Interviewer: The target is a HEPN domain-containing protein.

Target sequence: MKEIRDFIEKAEKFLTTAEHALDIGDYDSCVSRSYYAMLFLAEAVLLTKGLTASSHKGVISLFGEHFVKTGIFERNLGKALNDAYDKRLVGDYGIGFTVTEEEARDLLETAQNFVQKLKNHLER

Starting binder: ESEAQRELRALIKQVEEYSASGKPSEAIVAEYVAKKKEIAEMVKEEEEEDKDKGEDLLFELALAIQDMALLVRLQKIKEQQ

Predicted structure:
């Protein structure tokens, strides 16, 4: 229970930071923070089944298997997490690659929805 | 645990210590960005098991560097006041 609550708190804090990053034009930080927020909530729901993983890929795979294939969450939430994982390194700090405002805003909105849906599940 | 993973954990700790108690600067941010790029090449050549963990740690290091860069930005704003 405490660890699940800690994951939720971290995710909400990361989303708040992501919003501020978006507002000041730091699109790389917005993307990174949005992805981590999703990952923290995936870890939180996995703990309700006593599941953990030692890698991000492991967390995402277990989430798909135990919460998406089972019908607990819609397939679009599983796709959203996978897509965010694939994009997690796009905004690598100091590389000069450009993440657009639209791309950062889209991921932030996706992460906010993902976090809310998983939080609602955890409150039941 | 690979040598890249051990070095990544050390770099993460160093960046976090700079943010907490040091005086980070644009030069220090750039130094750790360069170190991250060098290790990223090492991670690409590792076996899949080590590569996945190395990529996770690279992302964690990137996040730590972003936090340090934010502190540098805030310090510059304070100095202008």
């Amino acid at each position: 229970m405490k660890e699940i609550r800690d994951f939720i708190e971290k995710a909400e804090k990361f989303l708040t930071t992501a919003e501020h990053a978006l507002d000041i034009g730091d699109y790389d930080s917005c993307v990174s923070r949005s992805y981590y927020a999703m990952l923290f909530l995936a870890e939180a729901v996995l703990l309700t089944k006593g599941l953990t993983a030692s890698s991000h890929k492991g967390v995402i795979s277990l989430f798909g298997e135990h919460f998406v294939k089972t019908g607990i969450f819609e397939r679009n939430l599983g796709k959203a997490l996978n897509d965010a994982y694939d994009k997690r390194l796009v905004g690598d700090y100091g590389i000069g690659f450009t993440v657009t405002e639209e791309e950062a805003r889209d991921l932030l909105e996706t992460a906010q929805n993902f976090v809310q849906k998983l939080k609602n599940h955890l409150e039941r | 645990e690979s040598e890249a993973q051990r070095e990544l954990r050390a770099l993460i700790k160093q960046v976090e210590e700079y943010s907490a108690s040091g005086k980070p600067s644009e030069a220090i941010v750039a130094e750790y960005v360069a170190k991250k790029k060098e290790i990223a090449e090492m991670v690409k050549e590792e076996e899949e098991e080590d590569k996945d963990k190395g990529e996770d740690l690279l992302f964690e290091l990137a996040l730590a560097i972003q936090d340090m860069a934010l502190l540098v930005r805030l310090q510059k704003i304070k100095e202008q006041q």

Structures and binding outcomes alike are predicted here, not measured. What does p.Phe59Tyr do in the first round?

Designer: It is expected to enhance affinity and becomes the parent. On the binder's third helix, tyrosine keeps phenylalanine's contacts with target Ser32, Tyr35, Tyr36 and Arg88, though not Leu89. Binder Glu48 gains a salt bridge to target Lys57 while other contacts lapse, so the cause is unclear.

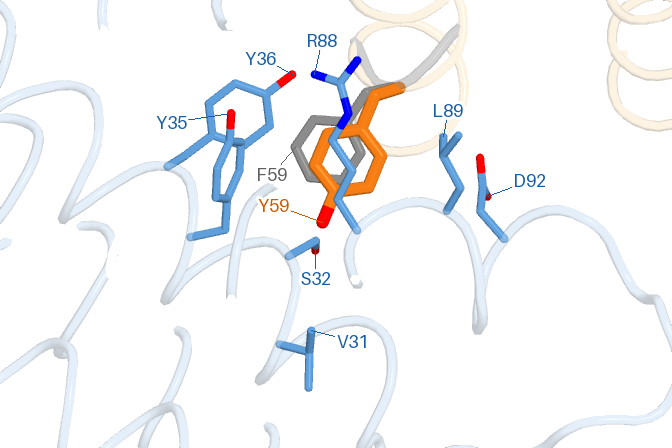
The p.Phe59Tyr change near target Tyr35, Tyr36 and Arg88, with the old side chain gray, the new one orange and target residues blue. Throughout, dashed lines are the polar contacts of just the one model drawn; the text counts only contacts that most of the models share.

Interviewer: And p.Ala62Gln, a turn along that helix?

Designer: This ranks much higher and is carried forward. Alanine has no stable contact, whereas glutamine brushes target Ser32, Arg88 and Tyr93. The longer polar side chain may fill a gap, though such light contacts hardly explain so large a gain.

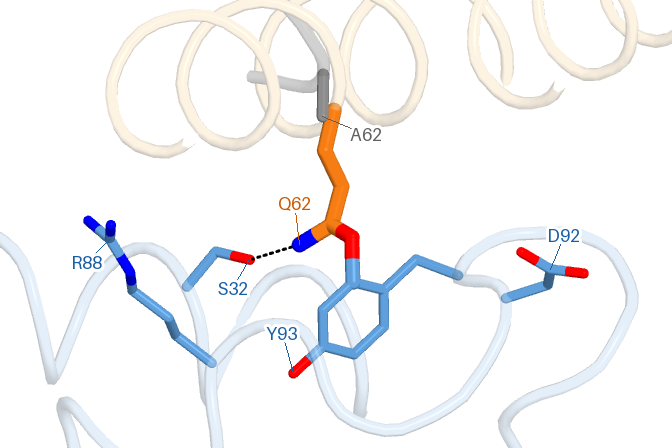
The p.Ala62Gln change near target Ser32, Arg88 and Tyr93.

Interviewer: What about reversing a charge with p.Glu48Arg?

Designer: The ranking is about the same, so the parent stays. This third-helix position loses its salt bridge to target Lys57, and arginine finds no lasting partner. That bridge appears dispensable.

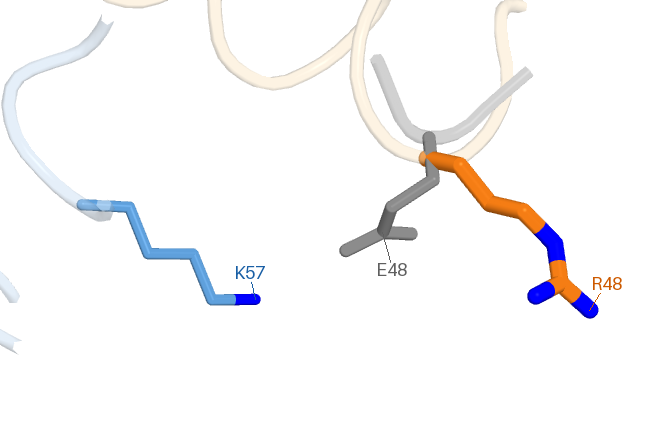
The p.Glu48Arg change near target Lys57.

Interviewer: How does p.Gln66Met fare?

Designer: It is expected to reduce affinity and is dropped. Both side chains reach from the third helix to target Asp28, but only glutamine hydrogen-bonds to target Ser32. Losing the amide probably accounts for the cost.

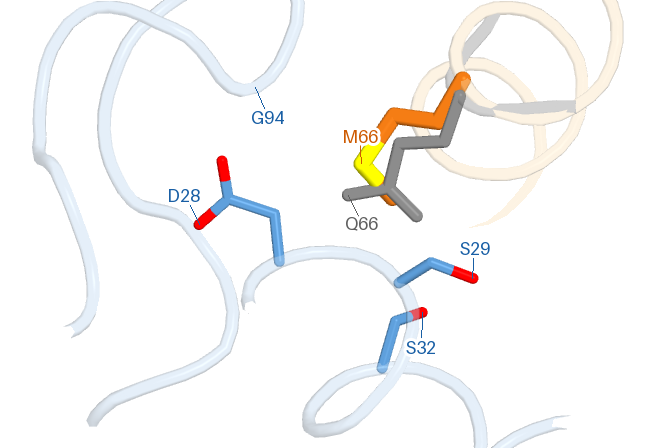
The p.Gln66Met change near target Asp28 and Ser32.

Interviewer: And its neighbour, with p.Asp67Glu?

Designer: That ranks far lower, and aspartate stays. Either acid forms a salt bridge with target Arg33, so the contacts don't explain the fall. Perhaps the extra methylene makes the pairing geometrically awkward.

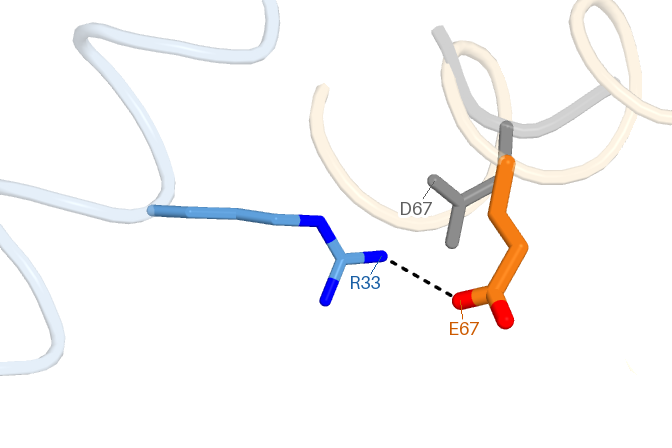
The p.Asp67Glu change near target Arg33.

Interviewer: What comes of p.Leu70Tyr, farther along the helix?

Designer: The design ranks lower and is set aside. Leucine grazes target Ile24 and Asp26, while tyrosine rests against target His20 and Ile24. Despite the fuller contact, the large ring may suit this edge less well.

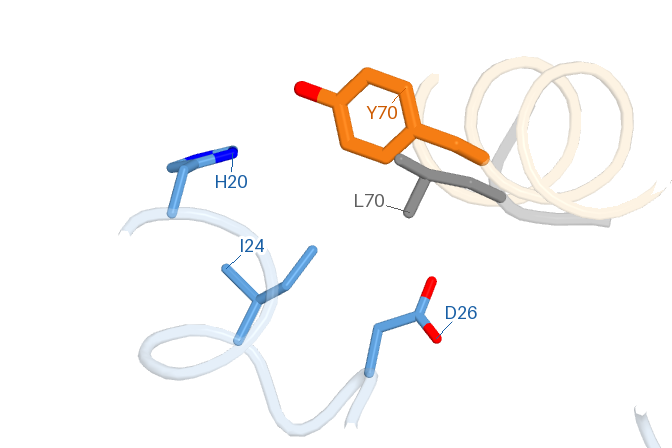
The p.Leu70Tyr change near target His20, Ile24 and Asp26.

Interviewer: What happens with p.Tyr59Gln?

Designer: It is expected to reduce affinity, so the parent keeps tyrosine. Glutamine still meets target Tyr35, Tyr36 and Arg88, but misses Ser32 and Leu89, which the parent's ring now reaches. A broad aromatic face probably fills this tyrosine-lined site better.

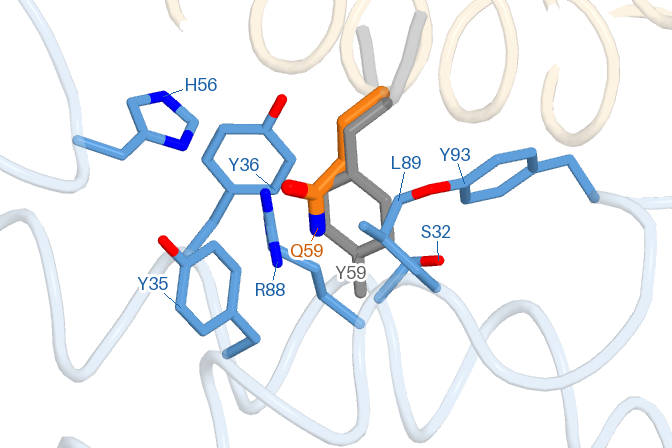
The p.Tyr59Gln change near target Ser32, Tyr35, Tyr36 and Leu89.

Interviewer: And the pair p.Lys36Met/p.Tyr59Phe?

Designer: Together they are expected to enhance affinity, giving a new parent. On the second helix, Lys36 has no persistent contact in the previous parent, whereas methionine lays its nonpolar chain against target Tyr93. The restored Phe59 keeps tyrosine's partners and adds target His56. Binder Gln62 also gains hydrogen bonds to the backbone of target Arg88 and Val90. Neither change can be credited alone.

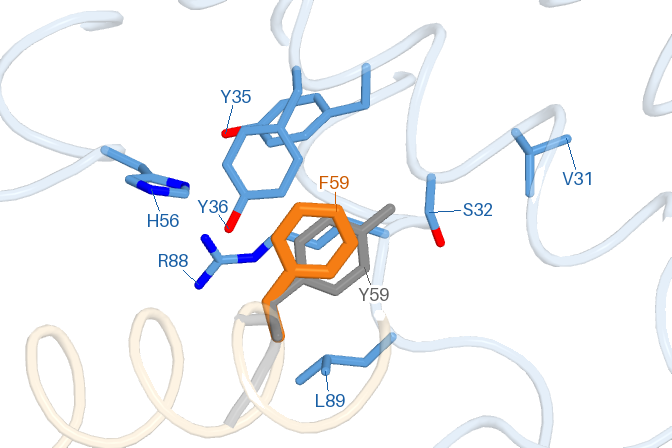
The p.Tyr59Phe change near target Tyr35, Tyr36, His56 and Arg88.

Interviewer: Where does p.Gln62Trp/p.Gln66Met land?

Designer: Far lower in the ranking, and it is discarded. Trp62 gives up those backbone hydrogen bonds and lies against target Asp28, Ile95 and Gly96. Met66 loses contact with target Asp28 and Ser32. Lost polar anchoring is a plausible cause, but Met66 is unfavorable alone on an earlier parent, so tryptophan's share is uncertain.

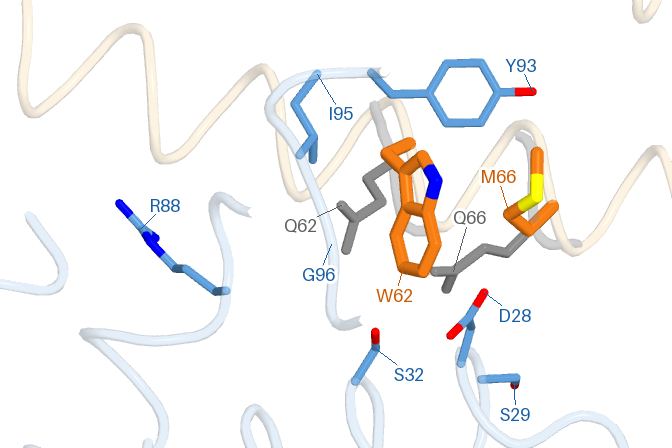
The p.Gln62Trp/p.Gln66Met changes near target Asp28, Ser32, Arg88 and Ile95.

Interviewer: What does p.Lys44Ile do on the second helix?

Designer: Predicted affinity is essentially unchanged, as is the parent. Neither residue holds a contact with the target, which may explain the tolerance. Binder Lys37 gains a salt bridge to target Asp92 without evident benefit.

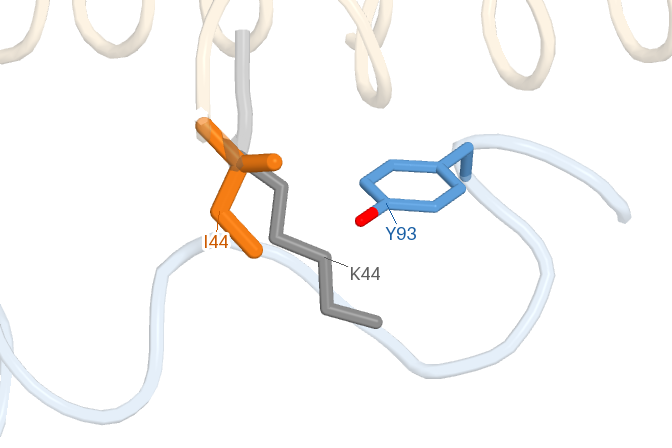
The p.Lys44Ile change, with target Tyr93 shown.

Interviewer: And p.Ile65Leu on the third?

Designer: It ranks about level and is not adopted. Isoleucine sits against target Ile95, and leucine touches it more lightly. This hydrophobic contact seems to tolerate either shape.

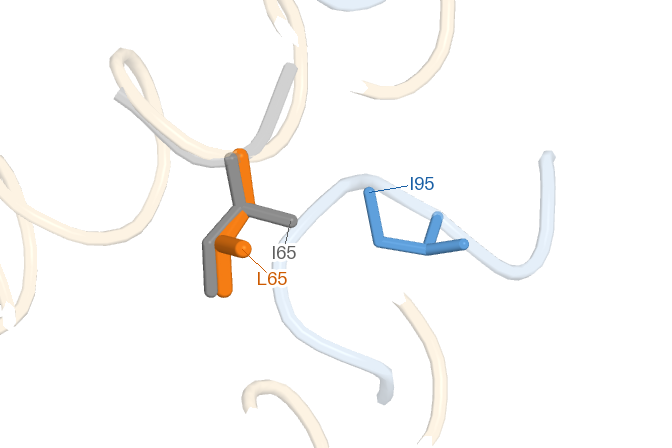
The p.Ile65Leu change near target Ile95.

Interviewer: How about p.Glu41Trp/p.Gln62Ser?

Designer: The pair is expected to reduce affinity sharply, so the parent stands. Position 41, on the second helix, engages the target with neither side chain. Ser62 hydrogen-bonds to the backbone of target Tyr93 in place of Arg88 and Val90. Serine may be too short for glutamine's role, although an indirect effect of Trp41 remains possible.

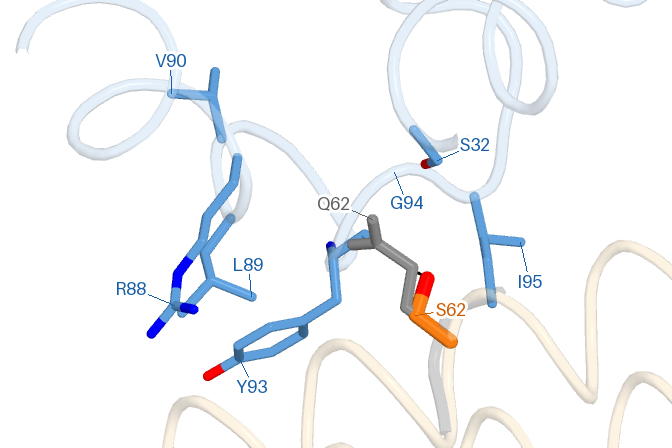
The p.Gln62Ser change near target Arg88, Val90 and Tyr93.

Interviewer: What follows from p.Leu63Ala/p.Gln66Glu?

Designer: This ranks much lower and is not kept. Leu63, midway along the third helix, nestles against target Arg33 and Tyr36, while alanine only skims Tyr36. Glu66 preserves the hydrogen bond to target Ser32 but brings a negative charge close to target Asp28. Lost packing and repulsion could both contribute.

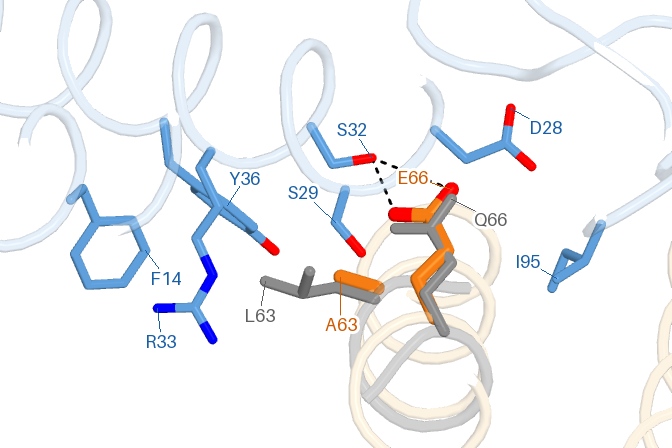
The p.Leu63Ala/p.Gln66Glu changes near target Asp28, Ser32, Arg33 and Tyr36.

Interviewer: And p.Val33Ile?

Designer: The ranking hardly moves, and valine stays. Isoleucine's extra carbon firms up a faint contact between the binder's second helix and target Ile95, apparently without adding much.

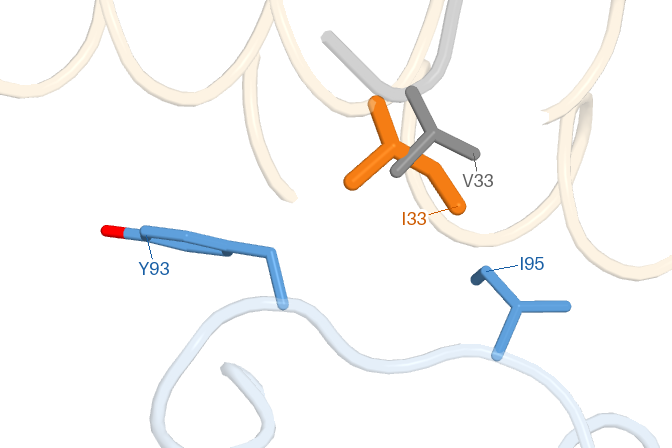
The p.Val33Ile change near target Tyr93 and Ile95.

Interviewer: What is the prediction for p.Gln62Trp/p.Asp67Met?

Designer: It is expected to reduce affinity greatly, and the parent is retained. Trp62 again loses glutamine's backbone hydrogen bonds, this time lying against target Asp28 and Tyr93. Uncharged Met67 replaces the salt bridge to target Arg33 with a glancing contact. Either loss could matter.

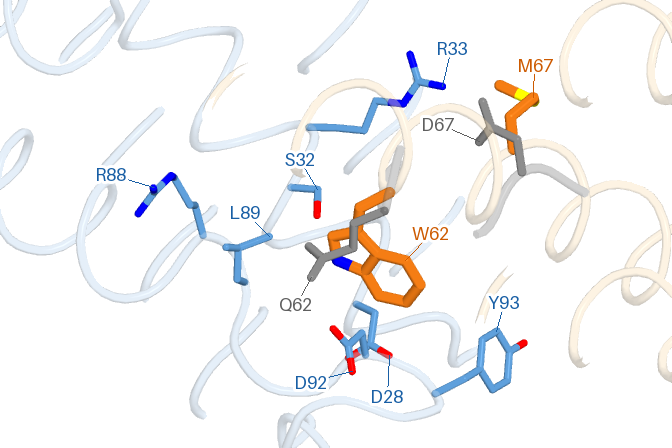
The p.Gln62Trp/p.Asp67Met changes near target Asp28, Arg33, Arg88 and Tyr93.

Interviewer: And p.Phe59Asp?

Designer: It ranks lower and is left behind. Aspartate gains a salt bridge to target Arg88 but abandons the ring's contacts with target Ser32, Tyr35, Tyr36, His56 and Leu89. The charge pair apparently cannot replace aromatic packing.

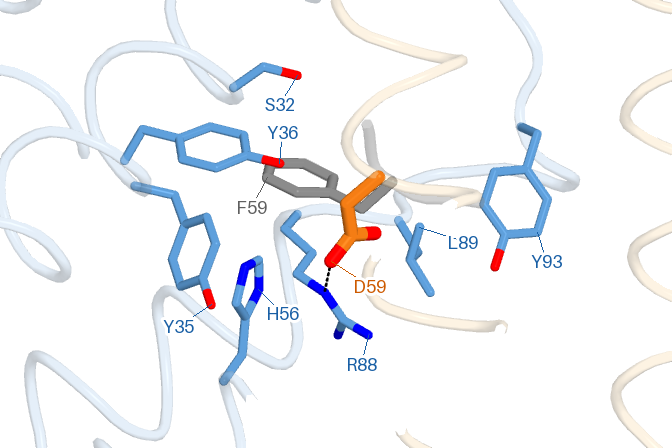
The p.Phe59Asp change near target Tyr35, Tyr36 and Arg88.

Interviewer: Which design is best overall?

Designer: The parent from round eight, which carries p.Lys36Met/p.Ala62Gln, with position 59 back to its original phenylalanine. It ranks far higher than the start, and its interface is predicted with confidence.

Final binder: ESEAQRELRALIKQVEEYSASGKPSEAIVAEYVAKMKEIAEMVKEEEEEDKDKGEDLLFELQLAIQDMALLVRLQKIKEQQ

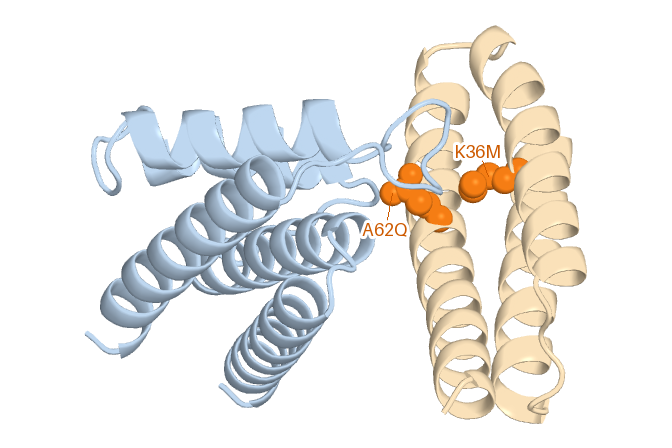
The final complex, with the target pale blue, the binder pale orange and side chains that differ from the start as orange spheres.

Interviewer: What does this target want from a binder?

Designer: The predictions favor an interface carried mainly by the binder's third helix. They favor an aromatic ring at 59, against target Tyr35, Tyr36 and Arg88, and glutamine at 62, reaching the backbone of target Arg88 and Val90. A neutral amide at 66 suits target Ser32 and Asp28, and aspartate specifically at 67 suits target Arg33. Leu63 against target Tyr36 and second-helix Met36 against target Tyr93 also look useful, though the evidence for each comes from paired changes.

The predictions disfavor glutamine or aspartate at 59, methionine at 66, glutamate at 67 and tyrosine at 70. On paired evidence only, they also argue against tryptophan or serine at 62, alanine at 63, methionine at 67 and an acid at 66 beside target Asp28. Binder positions 33, 44, 48 and 65 tolerate the changes tried, with no clear gain.